Designing a minibinder against 2-oxoacid:ferredoxin oxidoreductase subunit gamma

The target is 2-oxoacid:ferredoxin oxidoreductase subunit gamma: MRKVKKTEVRIAGFGGQGVVLAGVVLGRAAVLYDKNKAIQTQSYGAEARGGGARSEVIIADDSIDYPKVRHPDVLVAMSQQALDKYLGDLKPGGVLLIDSELVKNLPPEREFTIYRFPFSRIANDEFGRTIVANVIMLGTLTDLTKLVSFEAMKSSIRTSVPKGTEEMNLKALQRGMHLAKTS

The starting binder is: EVIEIQVDKTHRLKIYREAGLGVLEVYDGDEVVARVFSPTDITIAQEQEDGIYRVTAYDADGEVLAIVDQPLN

Here is the predicted structure of the unmutated complex.
Amino acid sequence: MRKVKKTEVRIAGFGGQGVVLAGVVLGRAAVLYDKNKAIQTQSYGAEARGGGARSEVIIADDSIDYPKVRHPDVLVAMSQQALDKYLGDLKPGGVLLIDSELVKNLPPEREFTIYRFPFSRIANDEFGRTIVANVIMLGTLTDLTKLVSFEAMKSSIRTSVPKGTEEMNLKALQRGMHLAKTS
Amino acid sequence: EVIEIQVDKTHRLKIYREAGLGVLEVYDGDEVVARVFSPTDITIAQEQEDGIYRVTAYDADGEVLAIVDQPLN
């Protein structure tokens, strides 16, 4: 059994839709094949006055005590507003993954490990659907962090997306999986 | 099958299977606060002490998945 250090991922962005699903998909993937444990959390509704939506996923090889973690190891910001709101919570030296089409003002690179990819542009230009940007992002997140296996993420995507969209979303996932490798 | 447990006016739990996974959802009002996932069915143990409601989630082998604490209302 492979040991996985407790890791918190926060995914945040516009509109809430898709961001919460991305967290659910990641949490489901984490438990499929690796005997890890996962909690997914979300915040919206009461947060409507303050902006969009967010989801957290805590992944560990041991039991998870909630609600103890407030400083993510990985922040995914799918909008500038999400970055501005949540950057202060990211652990020093943490990983920042952003949609470079929607996030333009970044912290100094020496403070964080920053990855930037045009998820929403790729979703629109190559898939004709901006809604798949989160799936492309999950592919990149999986490749960069290795928190879950590619097969686990594929399985979670297949069972989490609307019926009839599986092939498109799996292609979007694979596209994201290769982004860092070709950059 | 969905199992629903009402803890108090605003806190409740749901336990079900979806897409081959066991799921525990913890609610505050209408909002999901946390979801715990398992490749197996989930069972729980509940305890209340000092104004804290604690849910311990287990997989089918009896291994602890998560401990979720919430203040009681």
């Amino acid at each position: 059994m492979r040991k996985v250090k407790k890791t918190e991922v926060r995914i945040a962005g516009f509109g809430g839709q898709g961001v919460v699903l991305a967290g659910v998909v990641l949490g489901r993937a984490a438990v499929l094949y690796d005997k890890n444990k996962a909690i997914q959390t979300q915040s919206y509704g009461a947060e409507a006055r303050g902006g969009g939506a967010r989801s957290e996923v805590i992944i560990a090889d041991d039991s998870i005590d909630y609600p103890k973690v407030r400083h993510p190891d990985v922040l995914v910001a799918m909008s500038q507003q999400a970055l501005d709101k949540y950057l202060g919570d990211l652990k020093p030296g943490g990983v920042l993954l952003i949609d470079s089409e929607l996030v333009k003002n970044l912290p100094p690179e020496r403070e964080f490990t920053i990855y930037r990819f045009p998820f929403s542009r790729i979703a629109n230009d190559e898939f004709g659907r901006t809604i798949v940007a989160n799936v492309i992002m999950l592919g990149t997140l999986t490749d960069l962090t290795k928190l879950v296996s590619f097969e686990a993420m594929k399985s979670s995507i297949r069972t989490s997306v609307p019926k009839g969209t599986e092939e498109m979303n799996l292609k979007a996932l694979q596209r994201g999986m290769h982004l860092a490798k070709t950059s | 099958e969905v199992i629903e447990i009402q803890v108090d006016k605003t806190h409740r739990l749901k336990i079900y299977r979806e897409a081959g996974l066991g799921v525990l959802e913890v609610y505050d009002g209408d909002e999901v606060v946390a979801r715990v996932f398992s490749p197996t069915d989930i069972t729980i143990a509940q305890e209340q002490e000092d104004g804290i409601y604690r849910v311990t989630a287990y997989d089918a082998d009896g291994e602890v998945l998560a401990i979720v604490d919430q203040p009681l209302n």

All structures and binding outcomes described here are computed predictions, and none has been measured.

1. Is R to K at position 35 of the binder predicted to raise affinity? No, predicted affinity falls sharply. R35, on binder strand 4, rests against target V24, pairs its backbone with target Q40, and hydrogen-bonds to target Q40 and Q42. The mutant has no reliable placement on the target. Lysine keeps the charge, so arginine's reach and branched hydrogen-bonding tip probably matter. The template, meaning the best design so far, remains the starting binder.

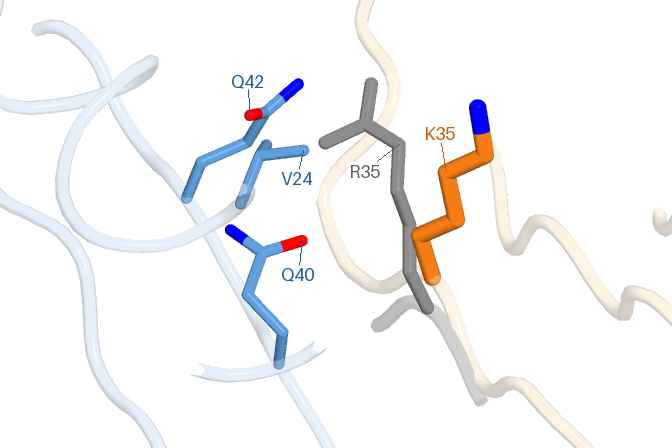
R to K at position 35, with the old side chain in gray, the new one in orange, and target V24, Q40 and Q42 in blue. Throughout, dashed lines are the polar contacts of just the one model drawn; some don't hold up in repeat predictions, and the text doesn't count them.

2. Does F to M at position 37 weaken or strengthen the binder's modelled grip? It weakens it greatly. F37, also on strand 4, lies against target Q40 and the target's helical residues V24, G27, R28 and V31. With methionine, no convincing complex forms. A flexible chain, although hydrophobic, may be unable to replace a flat ring covering the space beside a glycine.

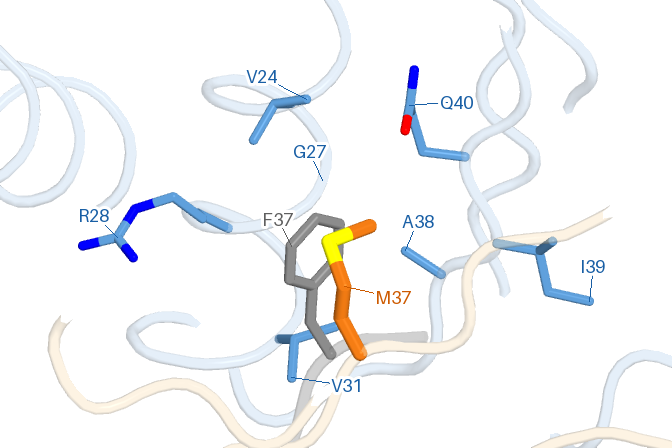
F to M at position 37, with target residues including V24, G27, R28 and V31.

3. Would the mutant with V to T at position 33 be preferred over the template? Yes, it is predicted to bind better. On strand 4, V33 touches target Y66, whereas T33 forms a backbone hydrogen bond with the backbone of target Q42. Threonine keeps the branched shape that suits a strand, and may let this stretch settle closer to the target's strand. This mutant becomes the template.

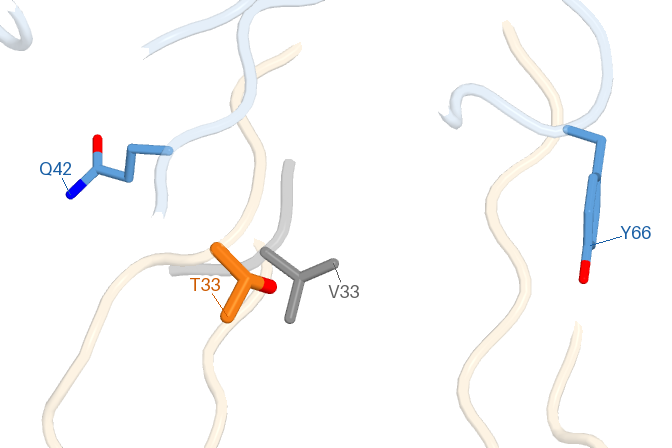
V to T at position 33, with target Q42 and Y66.

4. Is V to Y at position 36 expected to improve affinity? No, computed affinity drops steeply. V36, on strand 4, makes a hydrophobic contact with target I39, and the mutant cannot be placed with confidence. The much larger tyrosine probably crowds the paired strands.

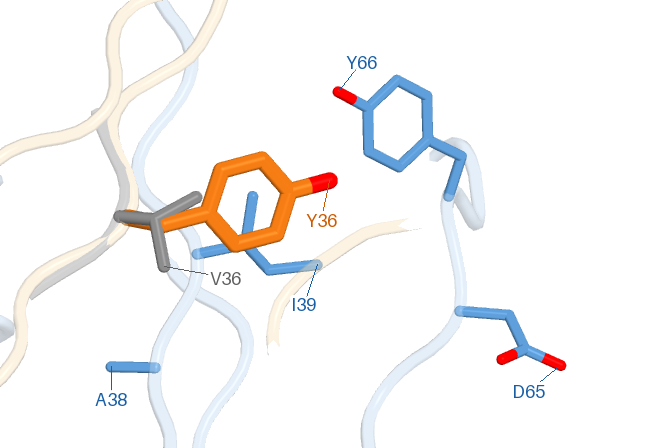
V to Y at position 36, with target A38, I39, D65 and Y66.

5. With T33 in place, does R to K at position 35 loosen or tighten the predicted grip? It loosens it severely again. Arginine's contacts with target V24, Q40 and Q42 give way to an uncertain binding arrangement. The gain at position 33 apparently cannot make up for them.

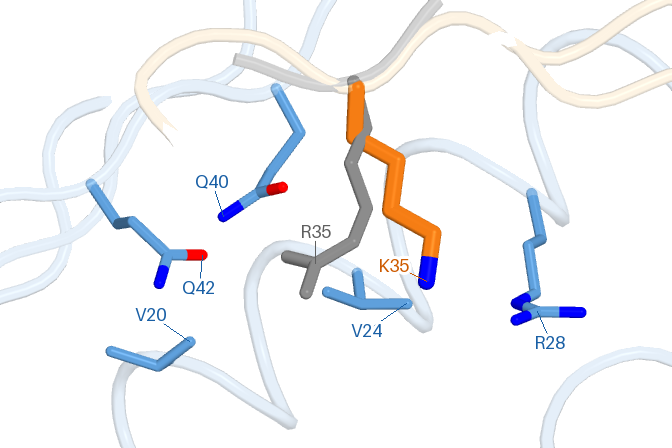
R to K at position 35, overlaid on the template's pose, with target residues including V24, Q40 and Q42.

6. Would a mutant with A to Q at position 34 and F to R at position 37 be preferred? No, the template is predicted to bind better. A34, on strand 4, only grazes target I39, Q40 and T41, while F37 covers the target helix and pairs its backbone with target A38. The mutant sits differently, and neither new residue keeps a stable contact. A charge at 37 plausibly suits this largely nonpolar patch poorly, but the two effects cannot be separated.

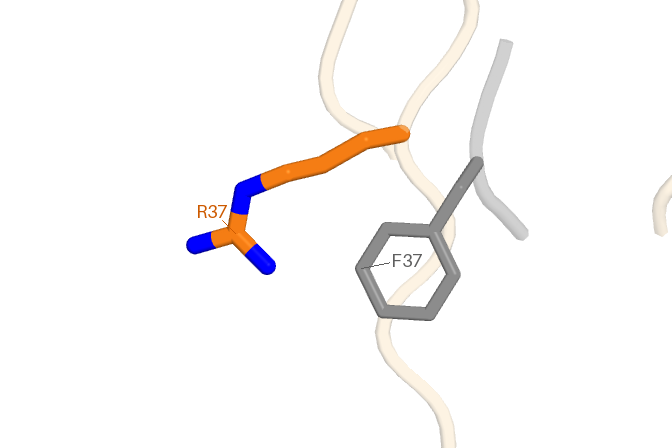
F to R at position 37, with the old binder overlaid on the new pose and no target residue near enough to draw.

7. Do F to T at position 37 and A to W at position 66 together raise affinity? No, predicted affinity is far lower. Threonine is probably too small to cover the helix as F37 does, and tryptophan adds bulk on binder strand 7, where A66 just brushes target I39 and I64. No dependable complex emerges, and either mutation could be responsible.

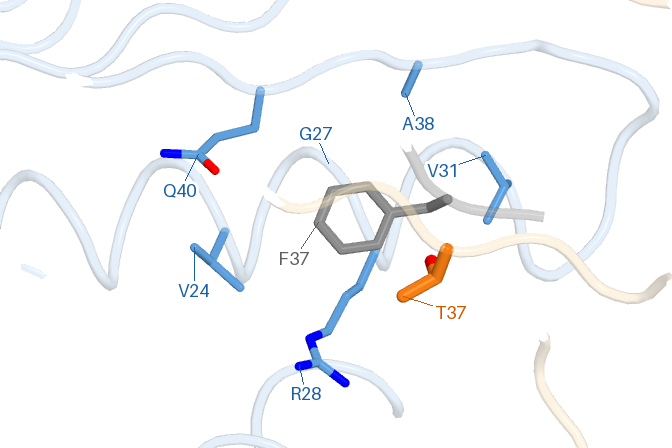
F to T at position 37, overlaid on the template's pose, with target residues including V24, G27, R28 and V31.

8. Does E to K at position 18 weaken or strengthen the modelled grip? It weakens it. E18, on binder strand 2, forms a salt bridge with target R28, while K18 finds no lasting partner. Reversing the charge likely turns attraction into repulsion, and the template keeps E18.

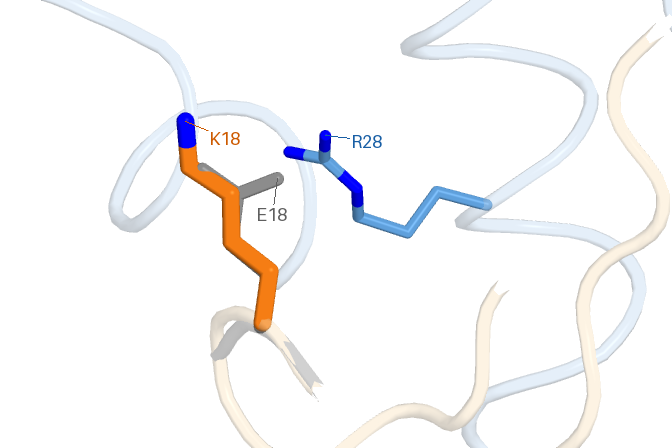
E to K at position 18, with target R28.

9. Would V to K at position 64 be preferred for engaging the target? Yes, the mutant is predicted to bind far better. In this binder loop, valine only leans on target S63. Lysine keeps that contact and adds a salt bridge with target D65. Elsewhere, binder R54 and I67 gain contacts with target Y66, and binder V68 with target P67, which suggests that the charge pair helps seat the neighboring strands. This mutant becomes the template.

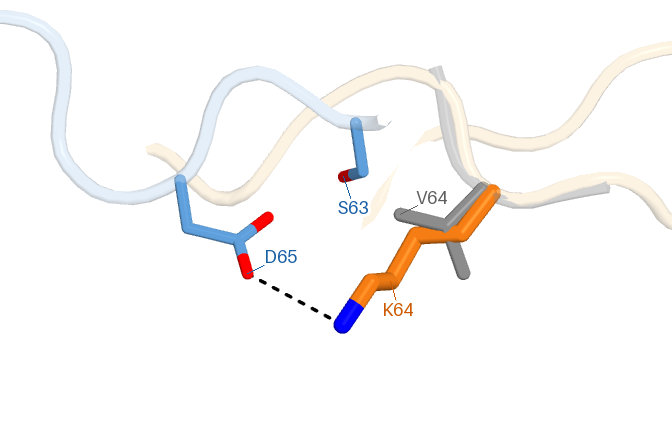
V to K at position 64, with target S63 and D65.

10. Do E to R at position 31 and F to V at position 37 bring a gain in affinity? No, they bring a large predicted loss. On strand 4, E31 skims target Y44 and F37 lies across the target helix. The mutant adopts another position, with neither replacement in steady contact. Losing the ring is the likelier cause, given the methionine result, though this pair does not isolate it.

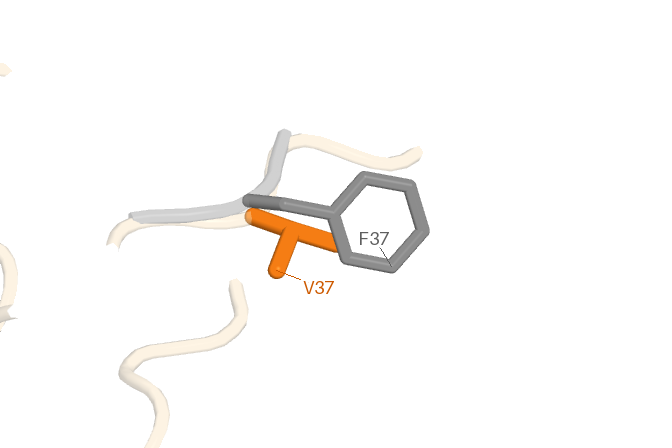
F to V at position 37, with the old binder overlaid on the new pose and no target residue within drawing range.

11. Do A to L at position 34 and V to I at position 68 loosen or tighten the predicted grip? They tighten it. A34 hardly reaches target Q40 and T41, whereas L34 nestles against target I39 and T41, perhaps filling spare room. On strand 7, I68 meets target P67 as valine does. Binder A66 and I67 also gain backbone hydrogen bonds to target S63 and D65, respectively. The credit belongs to the pair, and both enter the template.

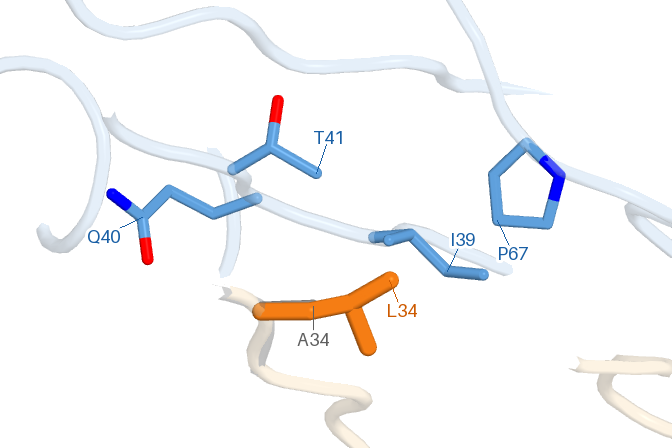
A to L at position 34, with target I39, Q40, T41 and P67.

12. Would the mutant with V to F at position 36 be preferred over the template? No, the template is expected to bind far better. Valine fits against target I39, while phenylalanine leaves the binder without a credible placement. Tyrosine behaves alike, so the trouble is probably the ring's bulk rather than a hydroxyl group.

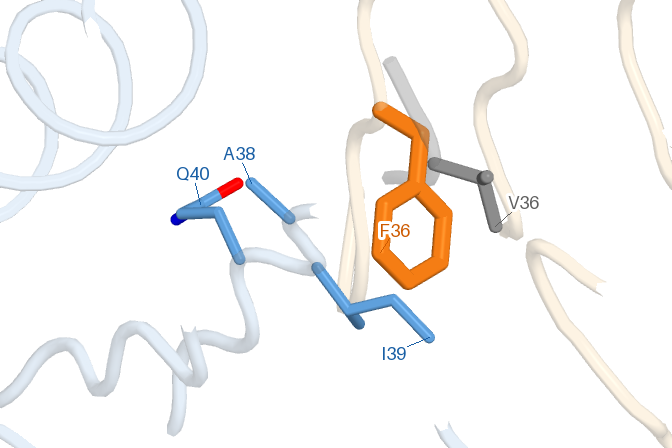
V to F at position 36, overlaid on the template's pose, with target A38, I39 and Q40.

13. Do F to E at position 37 and R to N at position 54 improve affinity? No, computed affinity falls greatly. Glutamate puts a charge where the ring meets target V24 and V31. Asparagine shortens the strand 6 side chain that touches and hydrogen-bonds to target Y66. The mutant has no trustworthy bound arrangement, and both mutations may contribute.

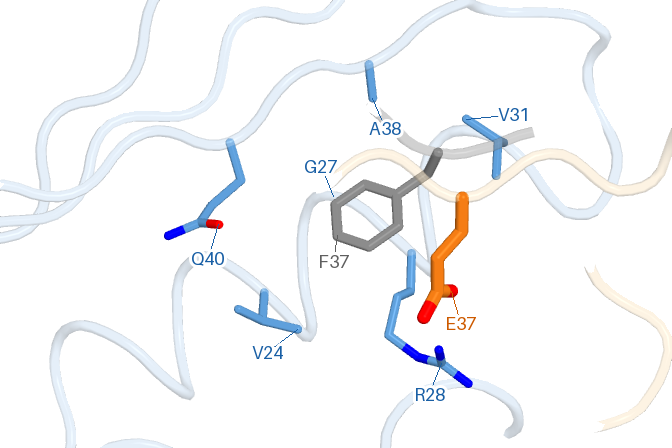
F to E at position 37, overlaid on the template's pose, with target residues including V24, G27, R28 and V31.

14. Does A to E at position 19 weaken or strengthen the grip? Neither, the predicted grip is essentially unchanged. Both residues touch target T159 from a binder loop, and glutamate adds no salt bridge. The site seems to tolerate the longer, charged side chain without rewarding it, and the template keeps A19.

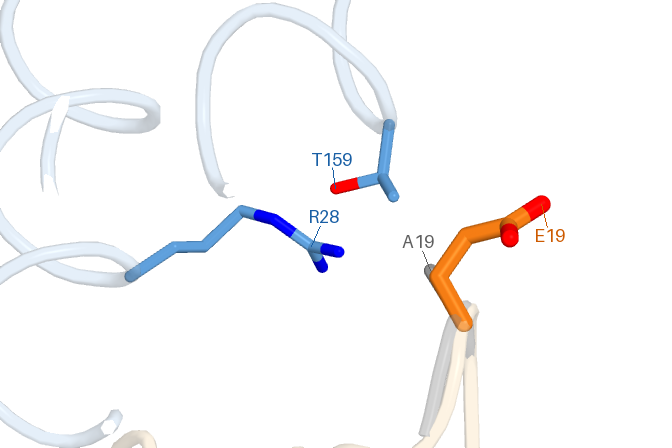
A to E at position 19, with target R28 and T159.

15. Would a mutant with E to Q at position 31 and I to T at position 67 be preferred? No, it is predicted to bind about as well as the template. Q31 still only grazes target Y44. On strand 7, T67 retains isoleucine's contacts with target I64, D65 and Y66 and adds a hydrogen bond to D65, but binder A66 loses its bond to target S63. Gain and loss may cancel, and neither mutation is kept.

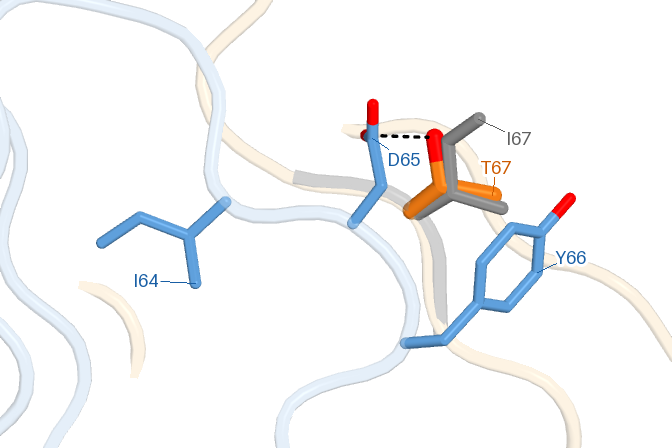
I to T at position 67, with target I64, D65 and Y66.

The best design carries V to T at position 33, A to L at position 34, V to K at position 64 and V to I at position 68. Its interface is modelled with confidence, and it is predicted to bind far better than the starting binder.

Its sequence is: EVIEIQVDKTHRLKIYREAGLGVLEVYDGDEVTLRVFSPTDITIAQEQEDGIYRVTAYDADGEKLAIIDQPLN

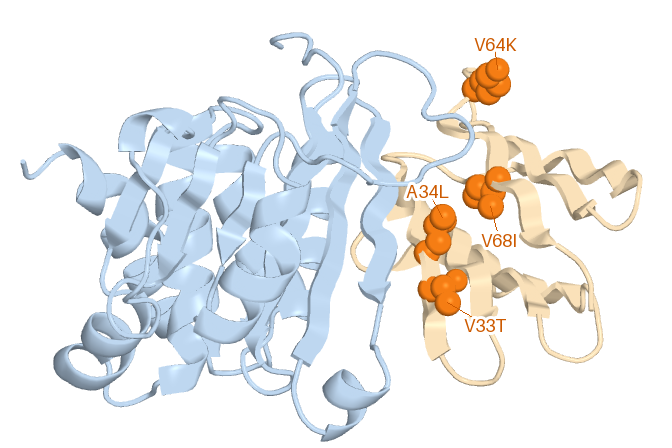
The final complex, with the target in pale blue, the binder in pale orange, and side chains that differ from the start as orange spheres.

The predictions favor a binder that pairs backbones with this target in two places: strand 4 along target A38 to Q42, and strand 7 along target I64 to Y66. On strand 4, they favor threonine at 33, arginine at 35 for hydrogen bonding, compact valine at 36, and phenylalanine at 37 against the target helix. Nearby, they favor complementary charges, with binder K64 facing target D65 and binder E18 near target R28, although that second salt bridge is not among the final design's contacts. Hydrophobic L34 and I68 on the binder are favored as a pair.

Binder positions 19, 31 and 67 appear tolerant of the polar residues tried. The predictions argue against lysine at 18 or 35, an aromatic ring at 36, and giving up the ring at 37.